Mutations in a nanobody designed against a DUF424 family protein

A phenylalanine on a helix of the target, flanked by acidic side chains and by hydrophobic residues on nearby strands, marked the site covered by the starting nanobody. The target was a DUF424 family protein from Candidatus Nanopusillus sp. Every effect on binding described here, like every structure, was predicted by computation and not measured.

Target sequence: MRAYINIYESLQGKIITLCDEELLGRTIKQSDMKYNIGEFYKGELVNLSKVDKEFFEDVSSIHAIGKNVIKRLLDIGIINREDLNKVRYIGDVPILLIFYV

Starting nanobody: EVQLVESGGGQVETGGSLRLSCQASGSLDRFSRFAWFRQRPGKEREFVATIYRTGYLTTYGSSVKGRFTISRDNAKSTVYLQMNSLKPEDTAVYYCYARRSGRSSWGQGTQVTVSS

Predicted complex (target, then binder):
């Protein structure tokens, strides 16, 4: 199972994006709203089994799109069951945004 | 405490190459990641590249991706930045950075000057 992971580093922290392999480049729709899954999520294509907790050190926010990346975050303990209540859907695509202060 | 010492900076013409080195005073495996940042004239310090402990994942700033390569040699306790196809806008002081358990360590910086 592969996914795109991108890390935006700065002195103030980092933003990590994760996107299921099949979702990058899609336009997803709900009602009149359209959202293109594009450059913000375009990163390195990696095997999810290699996505470990160390990548999330000092993270300021996590932007995850797709069921497989969200499951990986749960499996490695980056998110917990309470965080699943924050999942939104655009069509059939789950999206999870987590911000740390 | 851990010290980071950069070397390899200097003056080079547009299109040229340089390799920066960052010597750490201890084992690289004690740190979660190493990075290079730079401060261009009149600008804030900005991200250049990161390499994680395993070396499996590296990331690059958009302005240097495809031209710069970060790497590490654990035996020499050294992190490298190979800079190819240098441009005048790459002129900056380059800083080595290391992160461990909430602590940051910075080198003193090495000047890179790219002339037209």
């Amino acid at each position: 199972m592969r996914a795109y992971i991108n890390i935006y580093e700065s002195l103030q922290g980092k933003i990590i994006t994760l996107c299921d392999e099949e979702l990058l480049g899609r336009t997803i729709k709900q009602s009149d709203m359209k959202y293109n899954i594009g450059e913000f999520y375009k990163g390195e294509l990696v095997n999810l089994s290699k996505v470990d907790k160390e990548f999330f050190e000092d993270v300021s926010s996590i932007h995850a799109i797709g069921k497989n990346v969200i499951k990986r975050l749960l499996d490695i303990g980056i998110i917990n069951r309470e965080d699943l209540n924050k999942v939104r859907y655009i069509g059939d695509v789950p999206i999870l945004l987590i911000f740390y202060v | 405490e851990v010290q980071l010492v950069e070397s390899g900076g200097g003056q080079v013409e547009t299109g040229g190459s340089l390799r920066l080195s960052c010597q750490a005073s201890g084992s690289l495996d004690r740190f979660s990641r190493f990075a290079w940042f730079r401060q261009r004239p009149g600008k804030e310090r900005e991200f250049v590249a990161t390499i994680y402990r395993t070396g499996y994942l590296t990331t690059y700033g958009s302005s240097v991706k495809g031209r710069f390569t970060i790497s590490r040699d654990n035996a020499k306790s050294t992190v490298y930045l190979q800079m190819n196809s240098l441009k005048p806008e790459d002129t900056a002081v380059y800083y080595c950075y290391a992160r461990r358990s909430g602590r940051s360590s910075w080198g003193q910086g090495t000047q890179v000057t790219v002339s037209s």

Residues were numbered sequentially along each chain, without an antibody numbering scheme. Each mutant was compared with the parent sequence, meaning the best design up to that point.

Y56→G in the nanobody's CDR2 left predicted binding about the same, and the parent sequence was kept. The tyrosine had rested against target K50, whereas glycine made no lasting contact. Nanobody T54 gained a contact with target D52, which may have offset the loss.

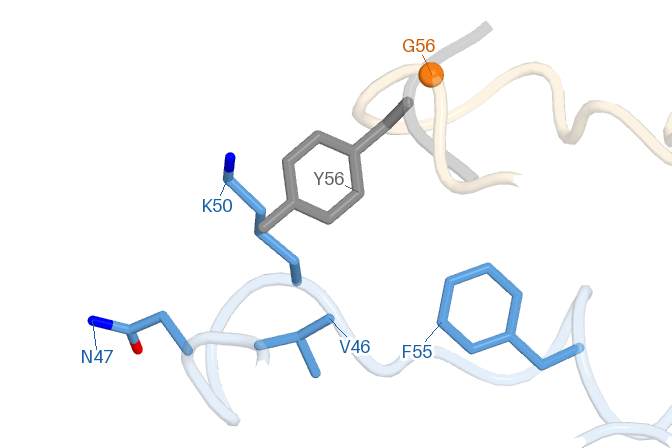
Y56→G, with the old side chain in gray, the new residue in orange and target V46, N47, K50 and F55 in blue. In every panel, a dashed line is a polar contact in that particular model; the text follows the consensus of the predictions, so the two can differ.

Y52→F, also in CDR2, was predicted to destabilize the complex greatly. The tyrosine had lain against target I7, E54 and F55 and hydrogen-bonded to K14, and the mutant could not be placed reliably. Since phenylalanine lacks only the hydroxyl, that polar group probably helped anchor the ring.

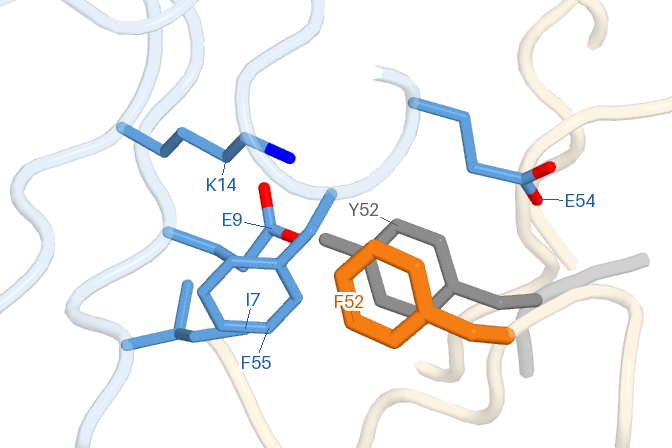
Y52→F beside target I7, E9, K14, E54 and F55.

Y56→Q gave a poorer predicted binder, with no dependable model of the complex. Losing the ring's contact with target K50 did not explain this, because glycine had been tolerated at the same position.

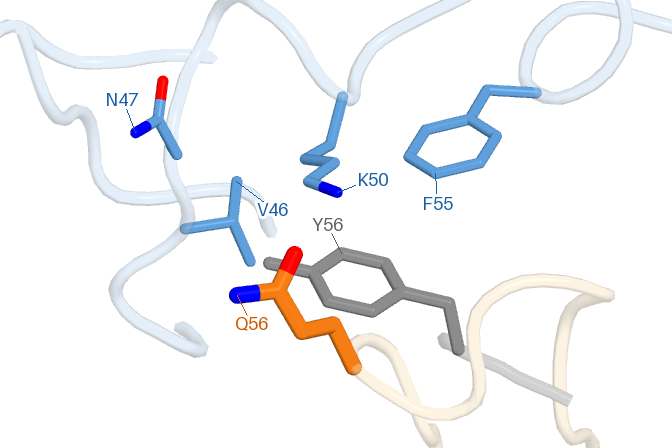
Y56→Q near target V46, N47, K50 and F55.

With Y52→W, predicted binding was much weaker, and the bound arrangement was uncertain. Tryptophan is aromatic but larger than tyrosine and has no hydroxyl, so it probably could not reproduce the hydrogen bond to target K14 while fitting against I7 and F55.

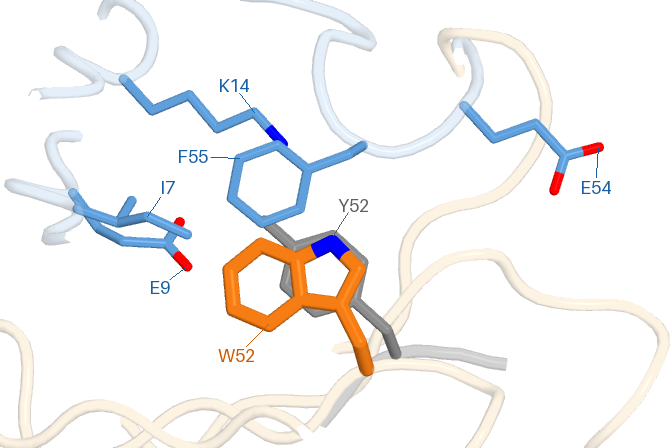
Y52→W with target I7, E9, K14, E54 and F55.

The double mutant R33→K/Y52→N was expected to be a far weaker binder and had no well-defined position on the target. In the parent sequence, R33 of CDR1 formed salt bridges with target E9, E57 and D58, despite the nearby positive charge of K14. Lysine keeps the charge but lacks arginine's broad hydrogen-bonding group, and asparagine lacks the ring of Y52. Either mutation or both could have been responsible.

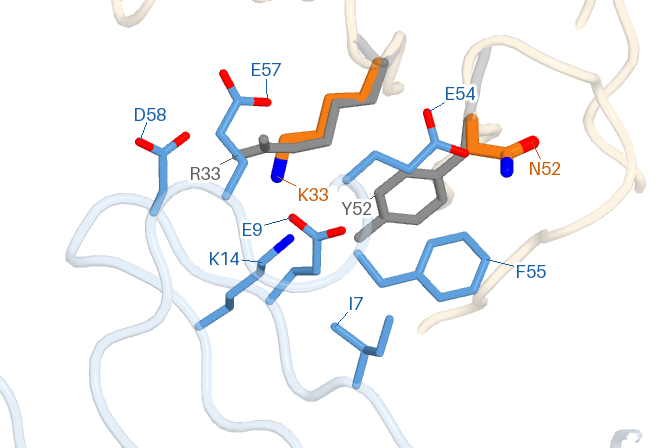
R33→K/Y52→N laid onto the earlier design's pose, with target I7, E9, K14, E54, F55, E57 and D58.

S32→N in CDR1 was predicted to destabilize the complex. Serine had hydrogen-bonded to target E57, and the mutant's contacts could not be established. The longer amide may have been unable to make that bond at the same spacing.

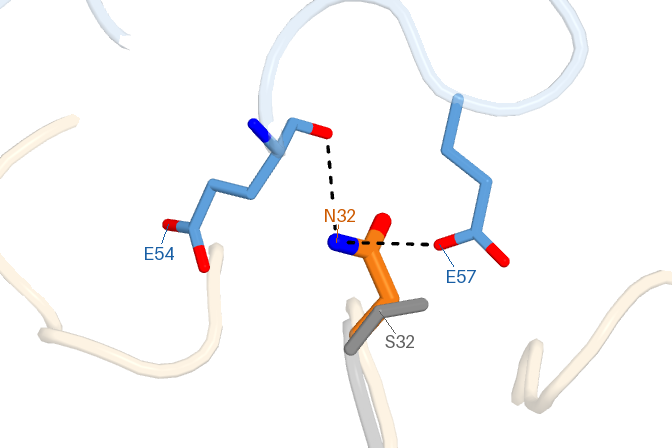
S32→N next to target E54 and E57.

L57→N in CDR2 made a much poorer predicted binder. Leucine had pressed against the ring of target F55, a surface that a polar amide would presumably cover less well. No trustworthy structure was available to check this.

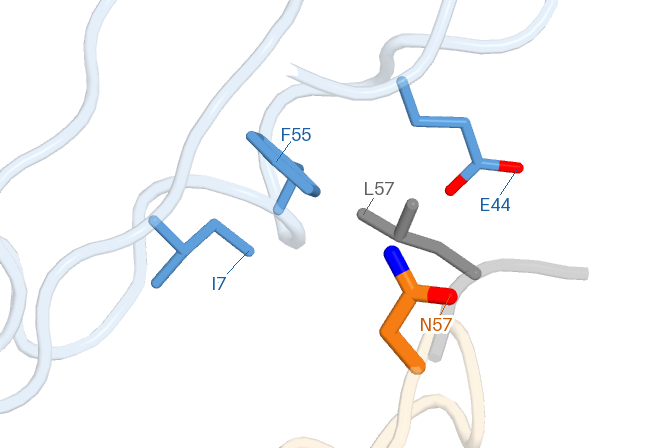
L57→N with target I7, E44 and F55.

Y52→Q weakened predicted binding sharply and left the nanobody's placement unresolved. Glutamine can form hydrogen bonds but offers no ring to target I7 and F55. Together with the phenylalanine mutant, this suggested that the position needed both ring and hydroxyl.

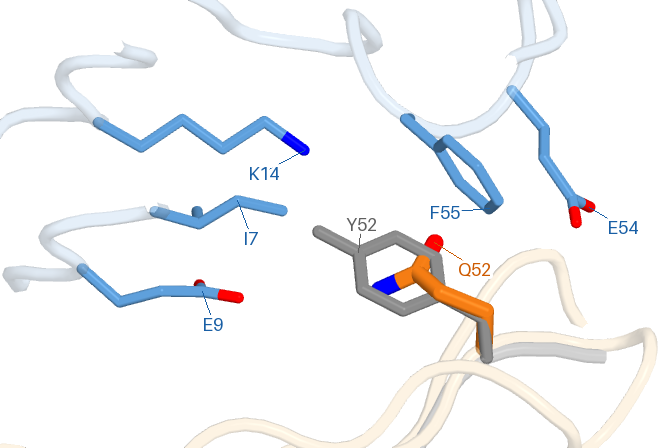
Y52→Q superimposed on the earlier design's pose, with target I7, E9, K14, E54 and F55.

The S32→K mutant was expected to be a weaker binder. Although lysine is opposite in charge to target E57, the serine's hydrogen-bond partner, no convincing complex emerged. As with asparagine, the extra size may have been the obstacle.

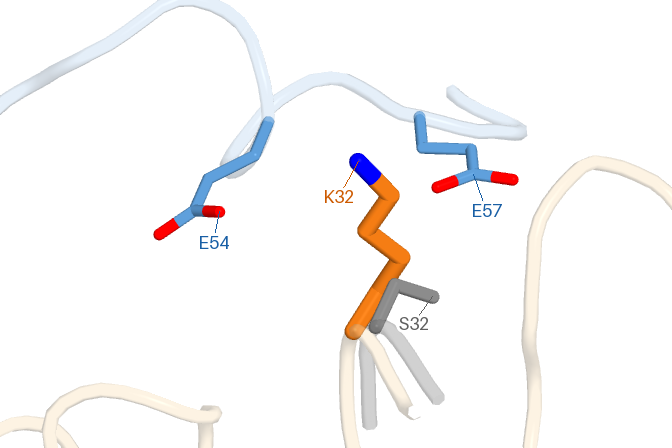
S32→K beside target E54 and E57.

R30→S/G55→L was predicted to stabilize the complex greatly and became the parent sequence. Position 30 in CDR1 had no persistent target contact before or after. In CDR2, leucine reached target V46 and K50, where glycine had made no stable contact, and its branched hydrocarbon plausibly suited the valine and the aliphatic stem of the lysine. Nanobody T54 also gained a hydrogen bond to target D52 and contacts with D52 and F55, while nanobody Y56 lost its contact with target K50. This mutant alone could not apportion the gain between its mutations.

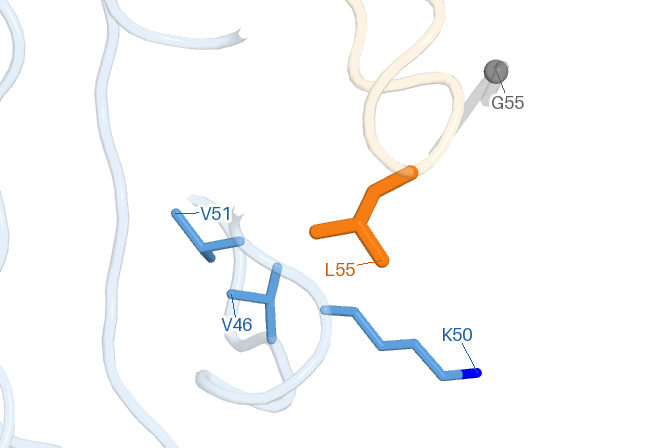
G55→L with target V46, K50 and V51, the old binder laid onto the new pose.

T50→V in CDR2 strengthened predicted binding and was carried forward. Threonine had both touched and hydrogen-bonded to target E9, and the similarly shaped valine kept only the packing. The bond was apparently dispensable, perhaps because nanobody R33 also paired with that glutamate, but the contacts did not explain why valine did better.

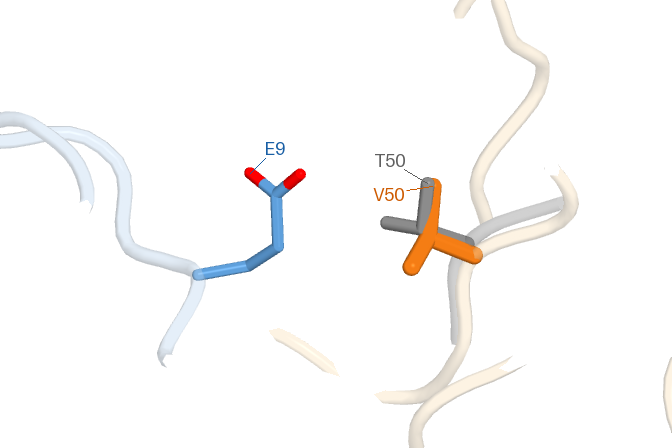
T50→V next to target E9.

S32→K, made in the updated parent sequence, gave a far poorer predicted binder whose contacts could not be assigned. Here serine had fitted against target E54 as well as hydrogen-bonding to E57. The result again suggested that a small side chain mattered more at this position than a complementary charge.

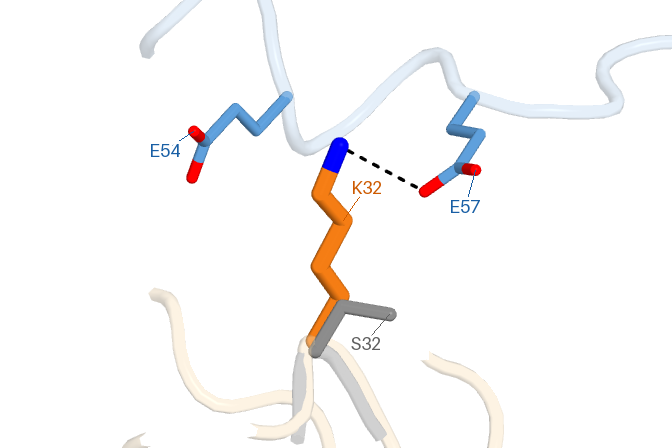
S32→K with target E54 and E57.

The reversion L55→G made predicted binding much weaker. Leucine had covered target V46, K50 and F55, whereas glycine only grazed K50. Nanobody T54 lost its contact with target F55, and nanobody L57 exchanged target E44 for V46. Because S30 remained in the nanobody, this mutant isolated the leucine as a major contributor.

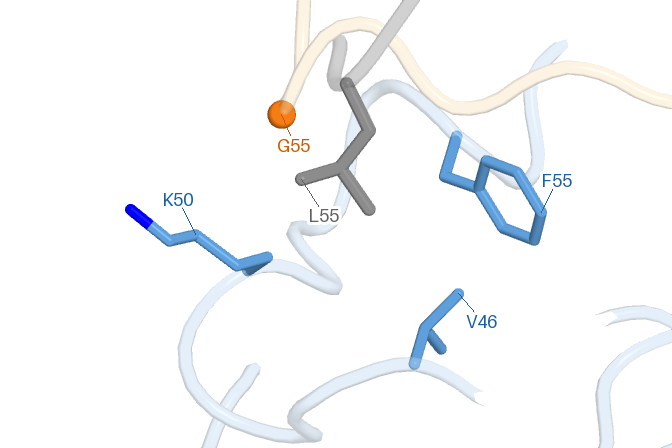
L55→G near target V46, K50 and F55.

L55→F was predicted to destabilize the complex severely, and no clear binding mode was found. Hydrophobicity alone thus seemed insufficient. The patch formed by target V46, K50 and F55 probably suited leucine's size and shape, with glycine too small and a rigid ring too bulky.

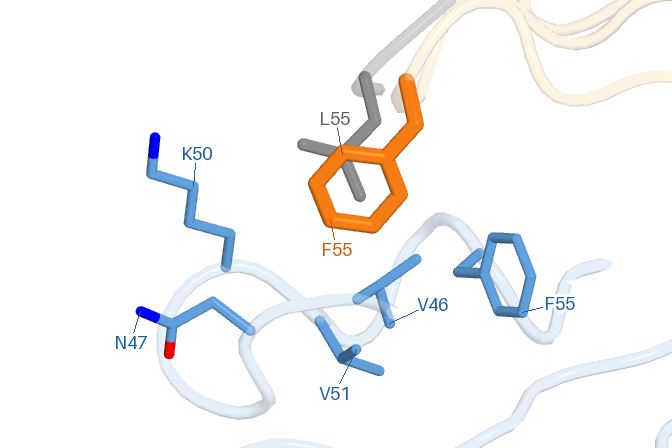
Nanobody L55→F among target V46, N47, K50, V51 and F55.

T59→Y in CDR2 produced a better predicted binder, which became the parent sequence. Threonine had touched only target I7. Tyrosine kept that contact, extended across target I5, N6, E44 and F55, and hydrogen-bonded to the backbone of I5, while nanobody L57 gained a contact with target V46. The ring probably helped by covering surface beyond threonine's reach and bringing a hydroxyl to the strand's backbone.

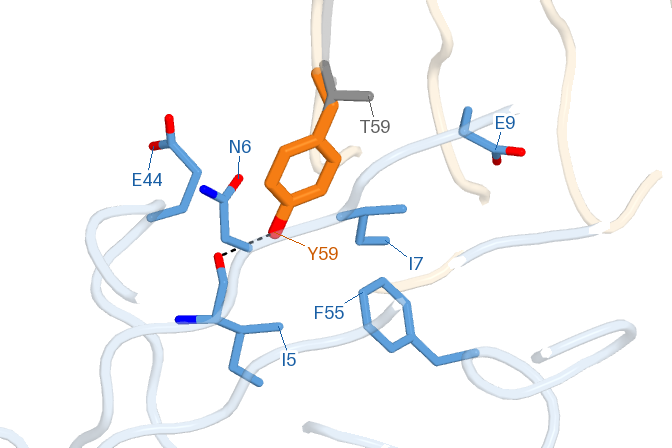
T59→Y with target I5, N6, I7, E9, E44 and F55.

Y52→R/Y59→F was expected to be a much weaker binder and yielded no reliable complex. Arginine replaced a tyrosine that by then lay against target I7 and F55 and hydrogen-bonded to E9 and K14, bringing a positive charge toward that lysine. Phenylalanine removed the hydroxyl available to the backbone of target I5. Earlier mutants made position 52 a likely cause, but the two effects were not separated.

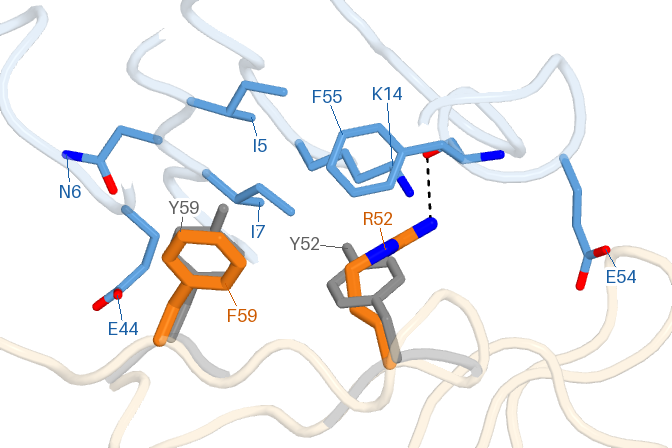
Y52→R/Y59→F with target I5, N6, I7, K14, E44, E54 and F55.

The best design overall carried R30→S/T50→V/G55→L/T59→Y. Its predicted binding was far stronger than that of the starting nanobody, and its interface was modelled with confidence.

Final nanobody: EVQLVESGGGQVETGGSLRLSCQASGSLDSFSRFAWFRQRPGKEREFVAVIYRTLYLTYYGSSVKGRFTISRDNAKSTVYLQMNSLKPEDTAVYYCYARRSGRSSWGQGTQVTVSS

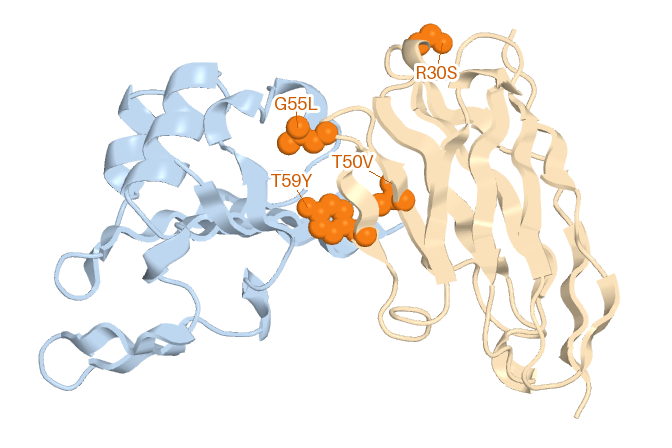
The whole final complex, with the target in pale blue, the nanobody in pale orange and side chains that differ from the start as orange spheres.

The predictions favored a binder whose CDR2 covered target F55 and the neighboring I5, I7, V46 and K50 with closely fitting side chains. On the nanobody, this meant tyrosine at 52 and 59, each combining ring packing with hydrogen bonding, and leucine at 55 and 57. Valine was preferred to threonine at 50, and the ring at 56 was dispensable in the starting design.

Around that core, the favored design met the target's acidic residues with basic or small polar side chains. Nanobody R33 paired with target E9, E57 and D58, nanobody R53 with target E54, and R99 of CDR3 with target E57 and D58. Nanobody S32 and T54 hydrogen-bonded to target E57 and D52, respectively, and framework F37, R45 and W106 gathered around target L11. Of these surrounding positions, only 32 was tested alone. The predictions argued against enlarging that serine to asparagine or lysine, replacing the tyrosine at 52, placing glycine or phenylalanine at 55, and introducing glutamine at 56 or asparagine at 57.